# Designing a minibinder for an RNA ligase domain-containing protein

The target is an RNA ligase domain-containing protein.

Target sequence: MSIEFISWPKTPRLSGAGMIITEKLDGTNAAVIITEDGNIGAQSRNRLITPEDDNYGFAKWVSENHEALVDDLGPGHHYGEWWGSGIQHGYGLPNGDKRFSLFNTGRWAAKADEFVTPKLDIVPLLSQRQLDTNEIARVVDNLREIGSRAVPGFMKPEGVIVYVPRLKGNFKVLLENNDLPKGLVMTR

Starting binder: MTKAEEKQKSFEILYNYAKKILEESGGKNISDTVKLFLIIAIFDAAEDYPEAQEIVDRSGSILEAVKDLDALQEFIDFFEEKNKQ

Computed backbone of the complex, before any changes:
């Protein structure tokens, strides 16, 4: 047996990195949990929840839609935002209307039009391109100008989430009180 | 805008954010917007300048470089040296 050199791993470069920009919905983090044998559960950000010890009715919604959620999503931890009436400022939804929107657009965008579960969707996908500060600024300006994609007519959306898969990192860019650099020139 | 002008703008972003972090917060409470734009600016600099890539490599990743006060000072120094031209 000879002693062999094993090269040290290099830091990944960002050349050619992609990004995914979605509308940041202002509710509460939640997840639908489905086991391999089809049992279902729910969690908030920090704990398991049940219809009897719930968080804004999310566990009740999960329980009431058990079979449809299993059919739509299959086994796994399915992370998203539970949002709407009665949560934070309601994000433009009235009269008890609440929605669950999955964060992972890469996994679910092709299937979302076929979801049978009521109130189940993905977060609005605003852009998917090469990582680019001008594209981020463009998307933020467009969201400010047009308003929420999740709730047409709602003109106070919170901002965007920029996901960079190569970094496995999510970055929030808010419409108000953000730190966008002064003097950033918007290119075409 | 020319490619050279876009790169100069990226250097200005790196410089301004690095200075803001060092002067105002000591690297604490960096918003996600600042982190993201700083990462992009470092990426642009590292693409064309081996000195910038070396700073990233010593920090272990771009995510770690934006939190490393010594690395940020090195980026500031690099940017200022390039702007003396």
């Amino acid at each position: 047996m000879s002693i062999e050199f094993i090269s040290w791993p290099k830091t990944p470069r960002l050349s050619g990195a992609g990004m995914i920009i979605t509308e940041k919905l202002d509710g509460t983090n939640a997840a639908v949990i489905i086991t391999e044998d089809g049992n279902i559960g729910a969690q908030s950000r920090n704990r398991l929840i049940t219809p009897e010890d719930d968080n804004y009715g999310f566990a009740k919604w999960v329980s009431e839609n058990h079979e449809a959620l299993v059919d739509d999503l299959g086994p796994g931890h399915h992370y998203g935002e539970w949002w709407g009436s009665g949560i934070q400022h309601g994000y433009g939804l009235p009269n008890g209307d609440k929605r669950f929107s999955l964060f992972n657009t890469g996994r679910w965008a092709a299937k979302a039009d076929e979801f049978v579960t009521p109130k189940l969707d993905i977060v609005p996908l605003l852009s998917q391109r090469q990582l680019d500060t001008n594209e981020i600024a463009r998307v933020v300006d467009n969201l400010r100008e047009i308003g929420s994609r999740a709730v047409p007519g709602f003109m106070k959306p919170e901002g965007v989430i920029v996901y960079v898969p190569r970094l496995k990192g999510n970055f929030k860019v808010l419409l108000e009180n953000n730190d966008l650099p002064k003097g950033l020139v918007m290119t075409r | 805008m020319t490619k050279a002008e876009e790169k100069q703008k990226s250097f200005e972003i790196l410089y301004n954010y690095a200075k803001k972090i060092l002067e105002e917060s000591g690297g604490k409470n960096i918003s996600d917007t600042v982190k993201l734009f700083l990462i992009i600016a470092i990426f642009d600099a590292a693409e064309d300048y081996p000195e910038a890539q070396e700073i990233v490599d010593r920090s272990g990743s771009i995510l770690e470089a934006v939190k490393d006060l010594d690395a940020l000072q090195e980026f500031i120094d690099f940017f200022e040296e390039k702007n003396k031209q």

Every structure and every effect on binding described here is a computed prediction, not a measurement.

## Helices 1 and 2 near the target's tail

Step 1 makes D44K in the binder's helix 2, where the aspartate has no stable target contact. The mutation has essentially no predicted effect on binding. Lysine finds no partner either, which may be why the charge reversal matters little. The starting sequence remains the working design.

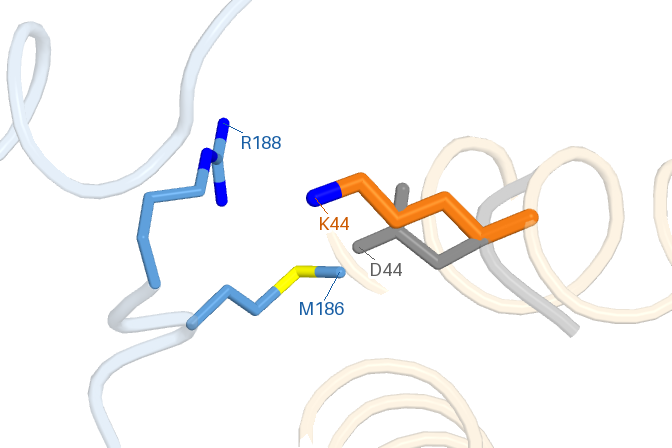
D44K near target M186 and R188, with the old side chain gray, the new one orange and target residues blue. In every panel, a dashed line is a polar contact in that particular model; the discussion ignores those that don't recur across predictions.

Step 2 pairs K9E in helix 1 with G60D in a loop. Binder K9 grazes target G183, L184 and V185, while G60 makes no lasting contact. Binding is expected to decrease relative to the working design, and the pair is dropped. The variant cannot be placed reliably on the target, so either the charge reversal or the loss of a flexible glycine could be responsible.

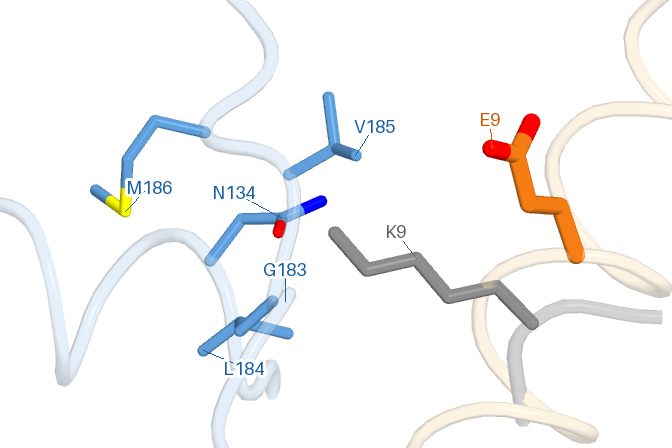
K9E, overlaid on the earlier design's pose, with target N134 and G183 to M186.

Step 3 combines S10A, N29E, I40V and A46L. Binder S10 (helix 1) and N29 (a loop) have no stable contacts; in helix 2, I40 rests on target L131 and T133, and A46 brushes target R13. The modelled complex seems more tightly bound, and this becomes the working design. The pose shifts: V40 keeps both partners, L46 reaches target L14, and A10 just meets target M186. Binder L14 and F37 also gain target L184 and M186, respectively. Broader hydrophobic contact is a plausible cause, though no single mutation can be credited.

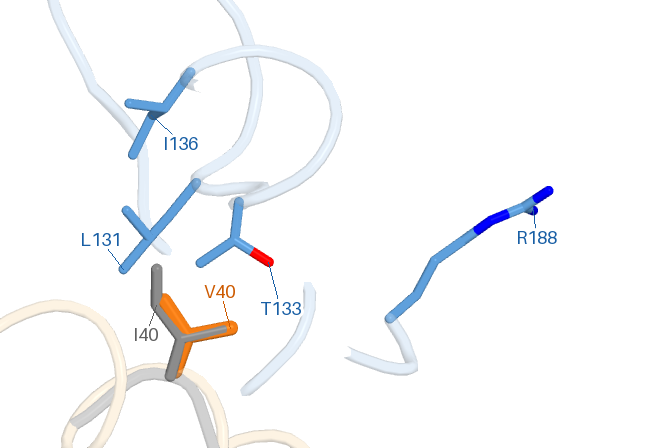
I40V with target L131, T133, I136 and R188.

## Helix 2 along the target's strands

Step 4 makes E6A, K7Y, L36Y and V40P. In helix 1, E6 and K7 skim target T187. Binder L36 sits against target I136, V162 and F171, and V40 against target L131 and T133. Together the mutations severely impair predicted binding and are discarded. No dependable pose emerges. Proline probably disrupts helix 2, and tyrosine may crowd the hydrophobic site around position 36.

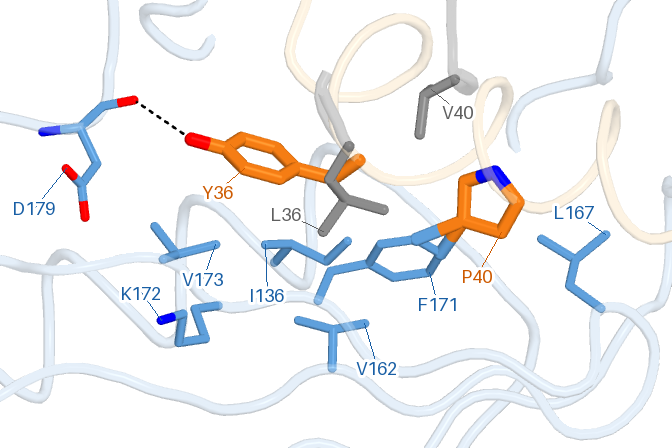
L36Y and V40P with target I136, V162, L167, F171 to V173 and D179.

Step 5 makes D32L alone. This aspartate, at the start of helix 2, lies against target F171 and K172 and hydrogen-bonds to the latter's backbone. Binding is expected to fall sharply, so D32 stays. The binder no longer docks in a trustworthy way. Leucine's side chain can neither hydrogen-bond nor cap a helix, which suggests that this spot needs a polar group.

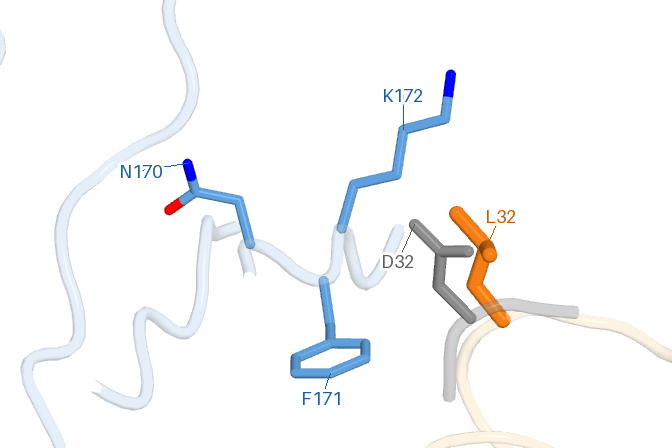
D32L with target N170, F171 and K172.

Step 6 changes helix 2 with K35I and E47Y. Binder K35 lightly contacts target F171, and E47 lightly contacts target S15. The predicted complex seems far more loosely bound, and neither mutation is kept. Its pose is uncertain, and such marginal contacts do not explain so large a loss.

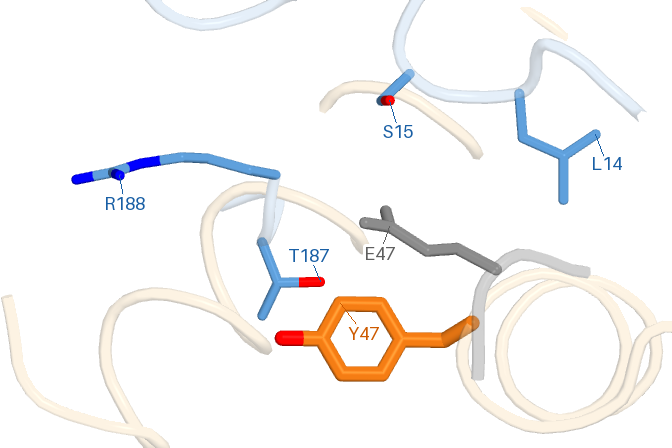
E47Y, overlaid on the earlier design's pose, with target L14, S15, T187 and R188.

Step 7 makes I21L and T33S. Binder I21, in helix 1, has no steady partner. T33, in helix 2, hydrogen-bonds to the backbone of target K172 and leans on target L180. The pair improves predicted binding and joins the working design. L21 stays out of contact, while S33 keeps L180 and bonds to the backbone of target N178 instead. Losing a methyl group may let the hydroxyl sit more comfortably, although I21L could also contribute.

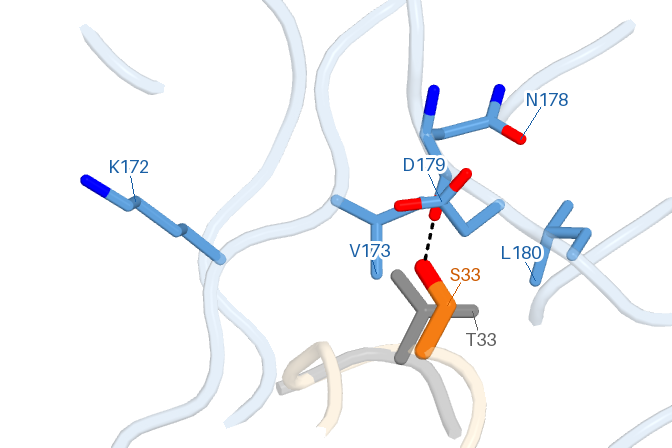
T33S with target K172, V173 and N178 to L180.

## The middle of helix 2 and its neighbours

Step 8 makes V40I, replacing a valine that now touches target L131, T133 and M186. Binding is expected to decrease, so the working design keeps valine. Isoleucine has the same partners. Elsewhere, binder F37 gains target I136, while binder S31 and S33 lose their packing against target D179 and L180, respectively. The local contacts offer no clear explanation.

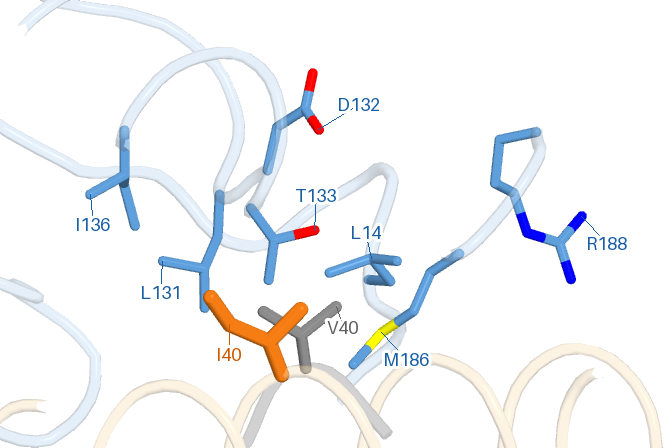
V40I with target L14, L131 to T133, I136, M186 and R188.

Step 9 combines K7Y, I13L, V40I and D44K. In helix 1, K7 has no stable contact and I13 meets target L184. Binder V40 touches target L131, T133 and M186, and D44 now forms a salt bridge with target R188. The modelled complex seems more tightly bound, and all four are carried forward.

Binder Y7 has no steady partner, L13 adds target G183, and I40 gives up M186. K44 lies against target M186 and hydrogen-bonds to the backbone of R188. Binder E6 gains hydrogen bonds to target T187, and binder Y17 bonds to the backbone of target K182. A better hold on the target's tail may explain the gain. Neither V40I nor D44K helps when tried alone, so a mutation's value may depend on its surroundings.

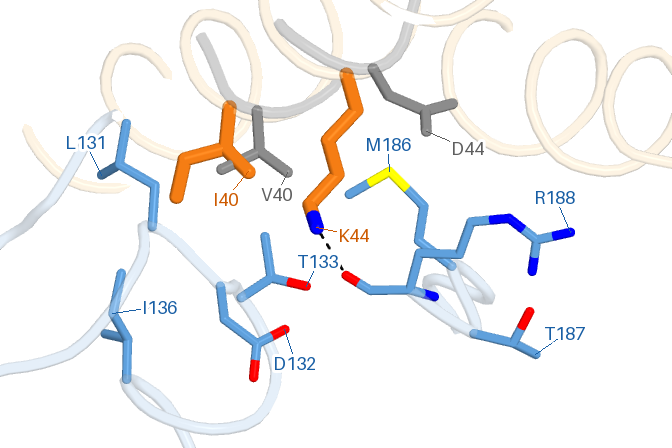
V40I and D44K with target L131 to T133, I136 and M186 to R188.

## The hydrophobic face of helix 2

Step 10 makes L36F, at the leucine nestled among target I136, V162 and F171. This mutation alone greatly impairs predicted binding and is set aside. No credible pose remains. Phenylalanine is also hydrophobic, so the likely problem is shape: a rigid ring may not fit where leucine does.

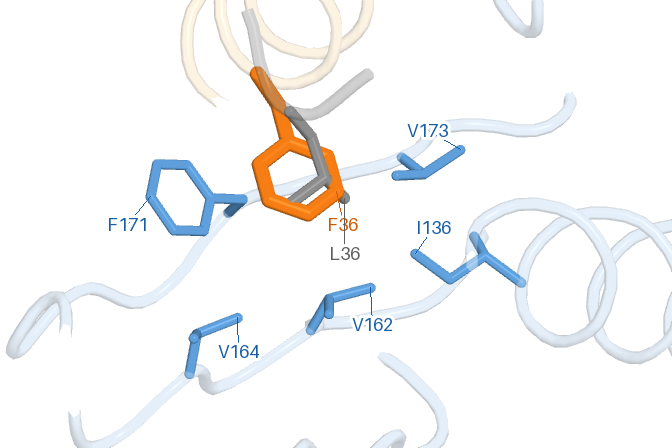
L36F with target I136, V162, V164, F171 and V173.

Step 11 makes Y17I, F43V, E47R and L63M. Binder Y17 contacts target P181 and bonds to the backbone of K182, while F43 covers target L14, L131 and L167. E47 grazes target L14 to G16, and L63, in helix 4, grazes target L167 and F171. Binding is expected to drop steeply, and the working design is unchanged.

Binder I17 keeps P181 but loses the hydrogen bond, V43 reaches only target L14, and M63 has no lasting contact. R47 meets target S15 and bonds to the backbone of R188, and binder K44 forms a salt bridge with target D132. These polar gains apparently cannot offset the losses, most plausibly those of the two aromatic side chains.

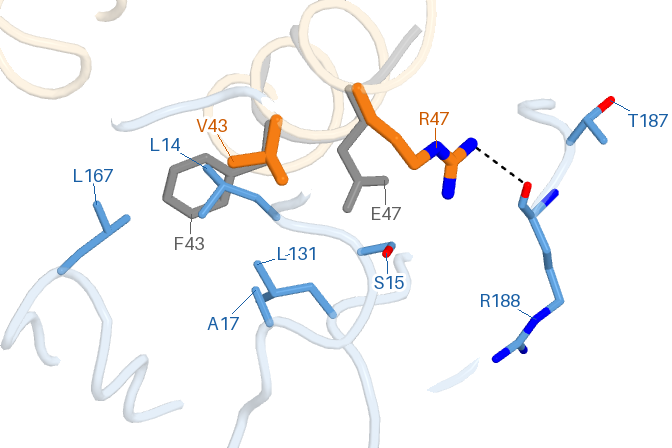
F43V and E47R with target L14, S15, A17, L131, L167, T187 and R188.

Step 12 makes A10R and F37Y. Binder A10 touches target M186, and F37 is surrounded by target T133, I136, L180, P181 and L184. The predicted complex seems more loosely bound, so both are rejected. R10 still meets M186, but Y37 loses P181. Binder A41 also loses target M186, and K44 its bond to target R188. The added hydroxyl may suit this mostly nonpolar site poorly, or the bulky arginine may disturb the tail.

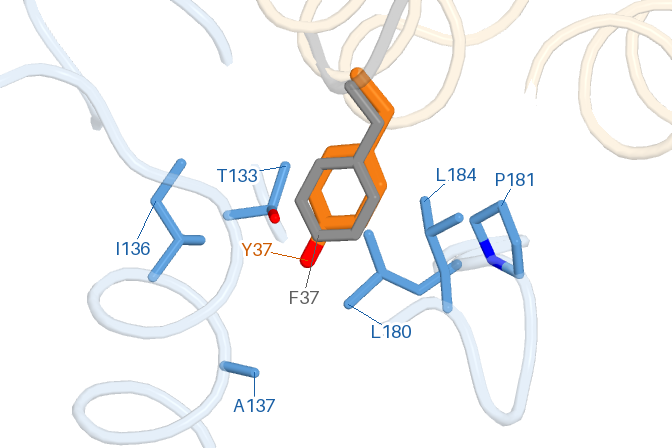
F37Y with target T133, I136, A137, L180, P181 and L184.

Step 13 combines D32K, L36I, K44M and L63F. Binder D32 holds target F171 and K172, and L36 meets target I136, V162 and F171. K44 engages target M186 and R188, while L63 brushes target L167 and F171. The set badly impairs predicted binding and is not kept. The pose becomes unreliable. Positions 32 and 36 are the main suspects, since each is sensitive when mutated alone, but this step cannot convict either.

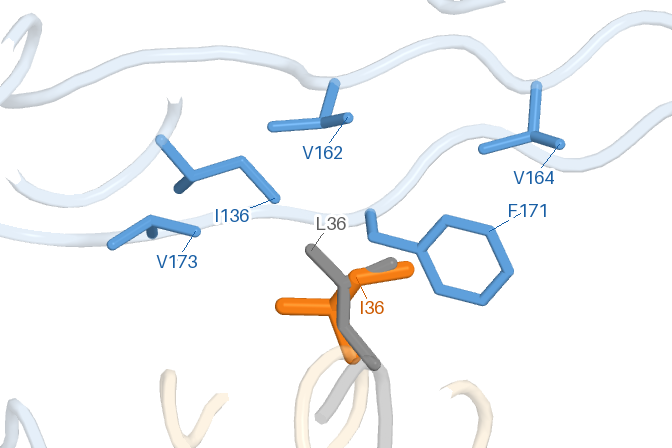
L36I with target I136, V162, V164, F171 and V173.

## Helix 1 and the target's terminal loop

Step 14 makes A4S near the start of helix 1, where the alanine has no stable target contact. Binding is expected to increase, and S4 enters the working design. Serine has no partner either, so the contacts do not explain the gain.

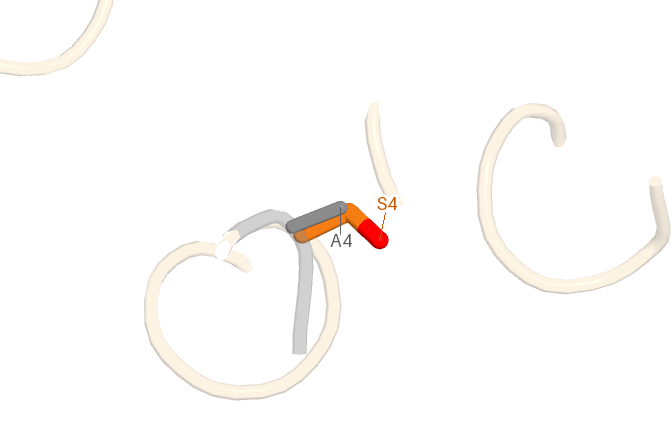
A4S, with no target residue close enough to be drawn.

Step 15 makes Y7K, L13I, S33T and K44D, all returns to starting residues. Binder Y7 skims target M186, L13 touches target G183, and K44 rests on target M186 and R188. S33 lies against target V173, D179 and L180 and hydrogen-bonds to the backbone and side chain of D179. The modelled complex seems much more loosely bound, so the working design stands.

Binder K7 has no steady partner, I13 moves to target L184, T33 loses V173 and the hydrogen bonds, and D44 only grazes M186. Binder E6 also lets go of target T187. A weaker grip along the whole loop is the likely cause.

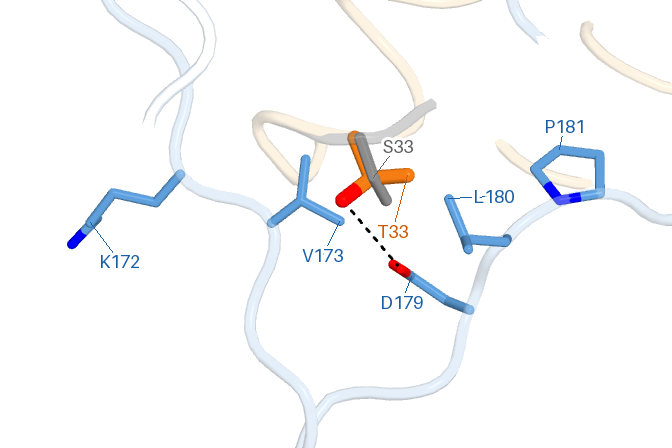
S33T with target K172, V173 and D179 to P181.

## The interface as a whole

The best design is the one from step 14. It has a confidently modelled interface and is predicted to bind far better than the start.

Final binder: MTKSEEYQKAFELLYNYAKKLLEESGGKEISDSVKLFLIIAIFKALEDYPEAQEIVDRSGSILEAVKDLDALQEFIDFFEEKNKQ

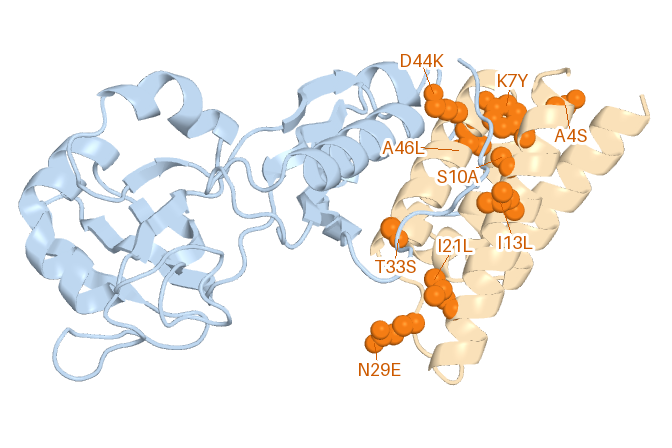
The final complex, with the target pale blue, the binder pale orange and side chains that differ from the start as orange spheres.

The predictions favor a hydrophobic face on helix 2. Binder L36 fits against target I136, V162 and F171, and F37 spans target T133, I136, L180, P181 and L184. Binder I39, an isoleucine or valine at 40, and F43 extend this face across target L131, T133, L167 and F171. At the start of the helix, they favor small polar residues: D32 for the backbone of target K172, and S33 for target D179.

The target's tail appears best held by a mix of packing and hydrogen bonds. Binder A10, A41 and K44 meet target M186, binder L13 and L14 line target G183 and L184, and binder Y17 and E6 bond to target K182 and T187, respectively.

The clearest things to avoid are leucine at binder position 32 and phenylalanine at 36. With less certainty, because they come from combined mutations, the predictions also disfavor proline within helix 2, tyrosine at 36 or 37, and smaller side chains at 17 and 43.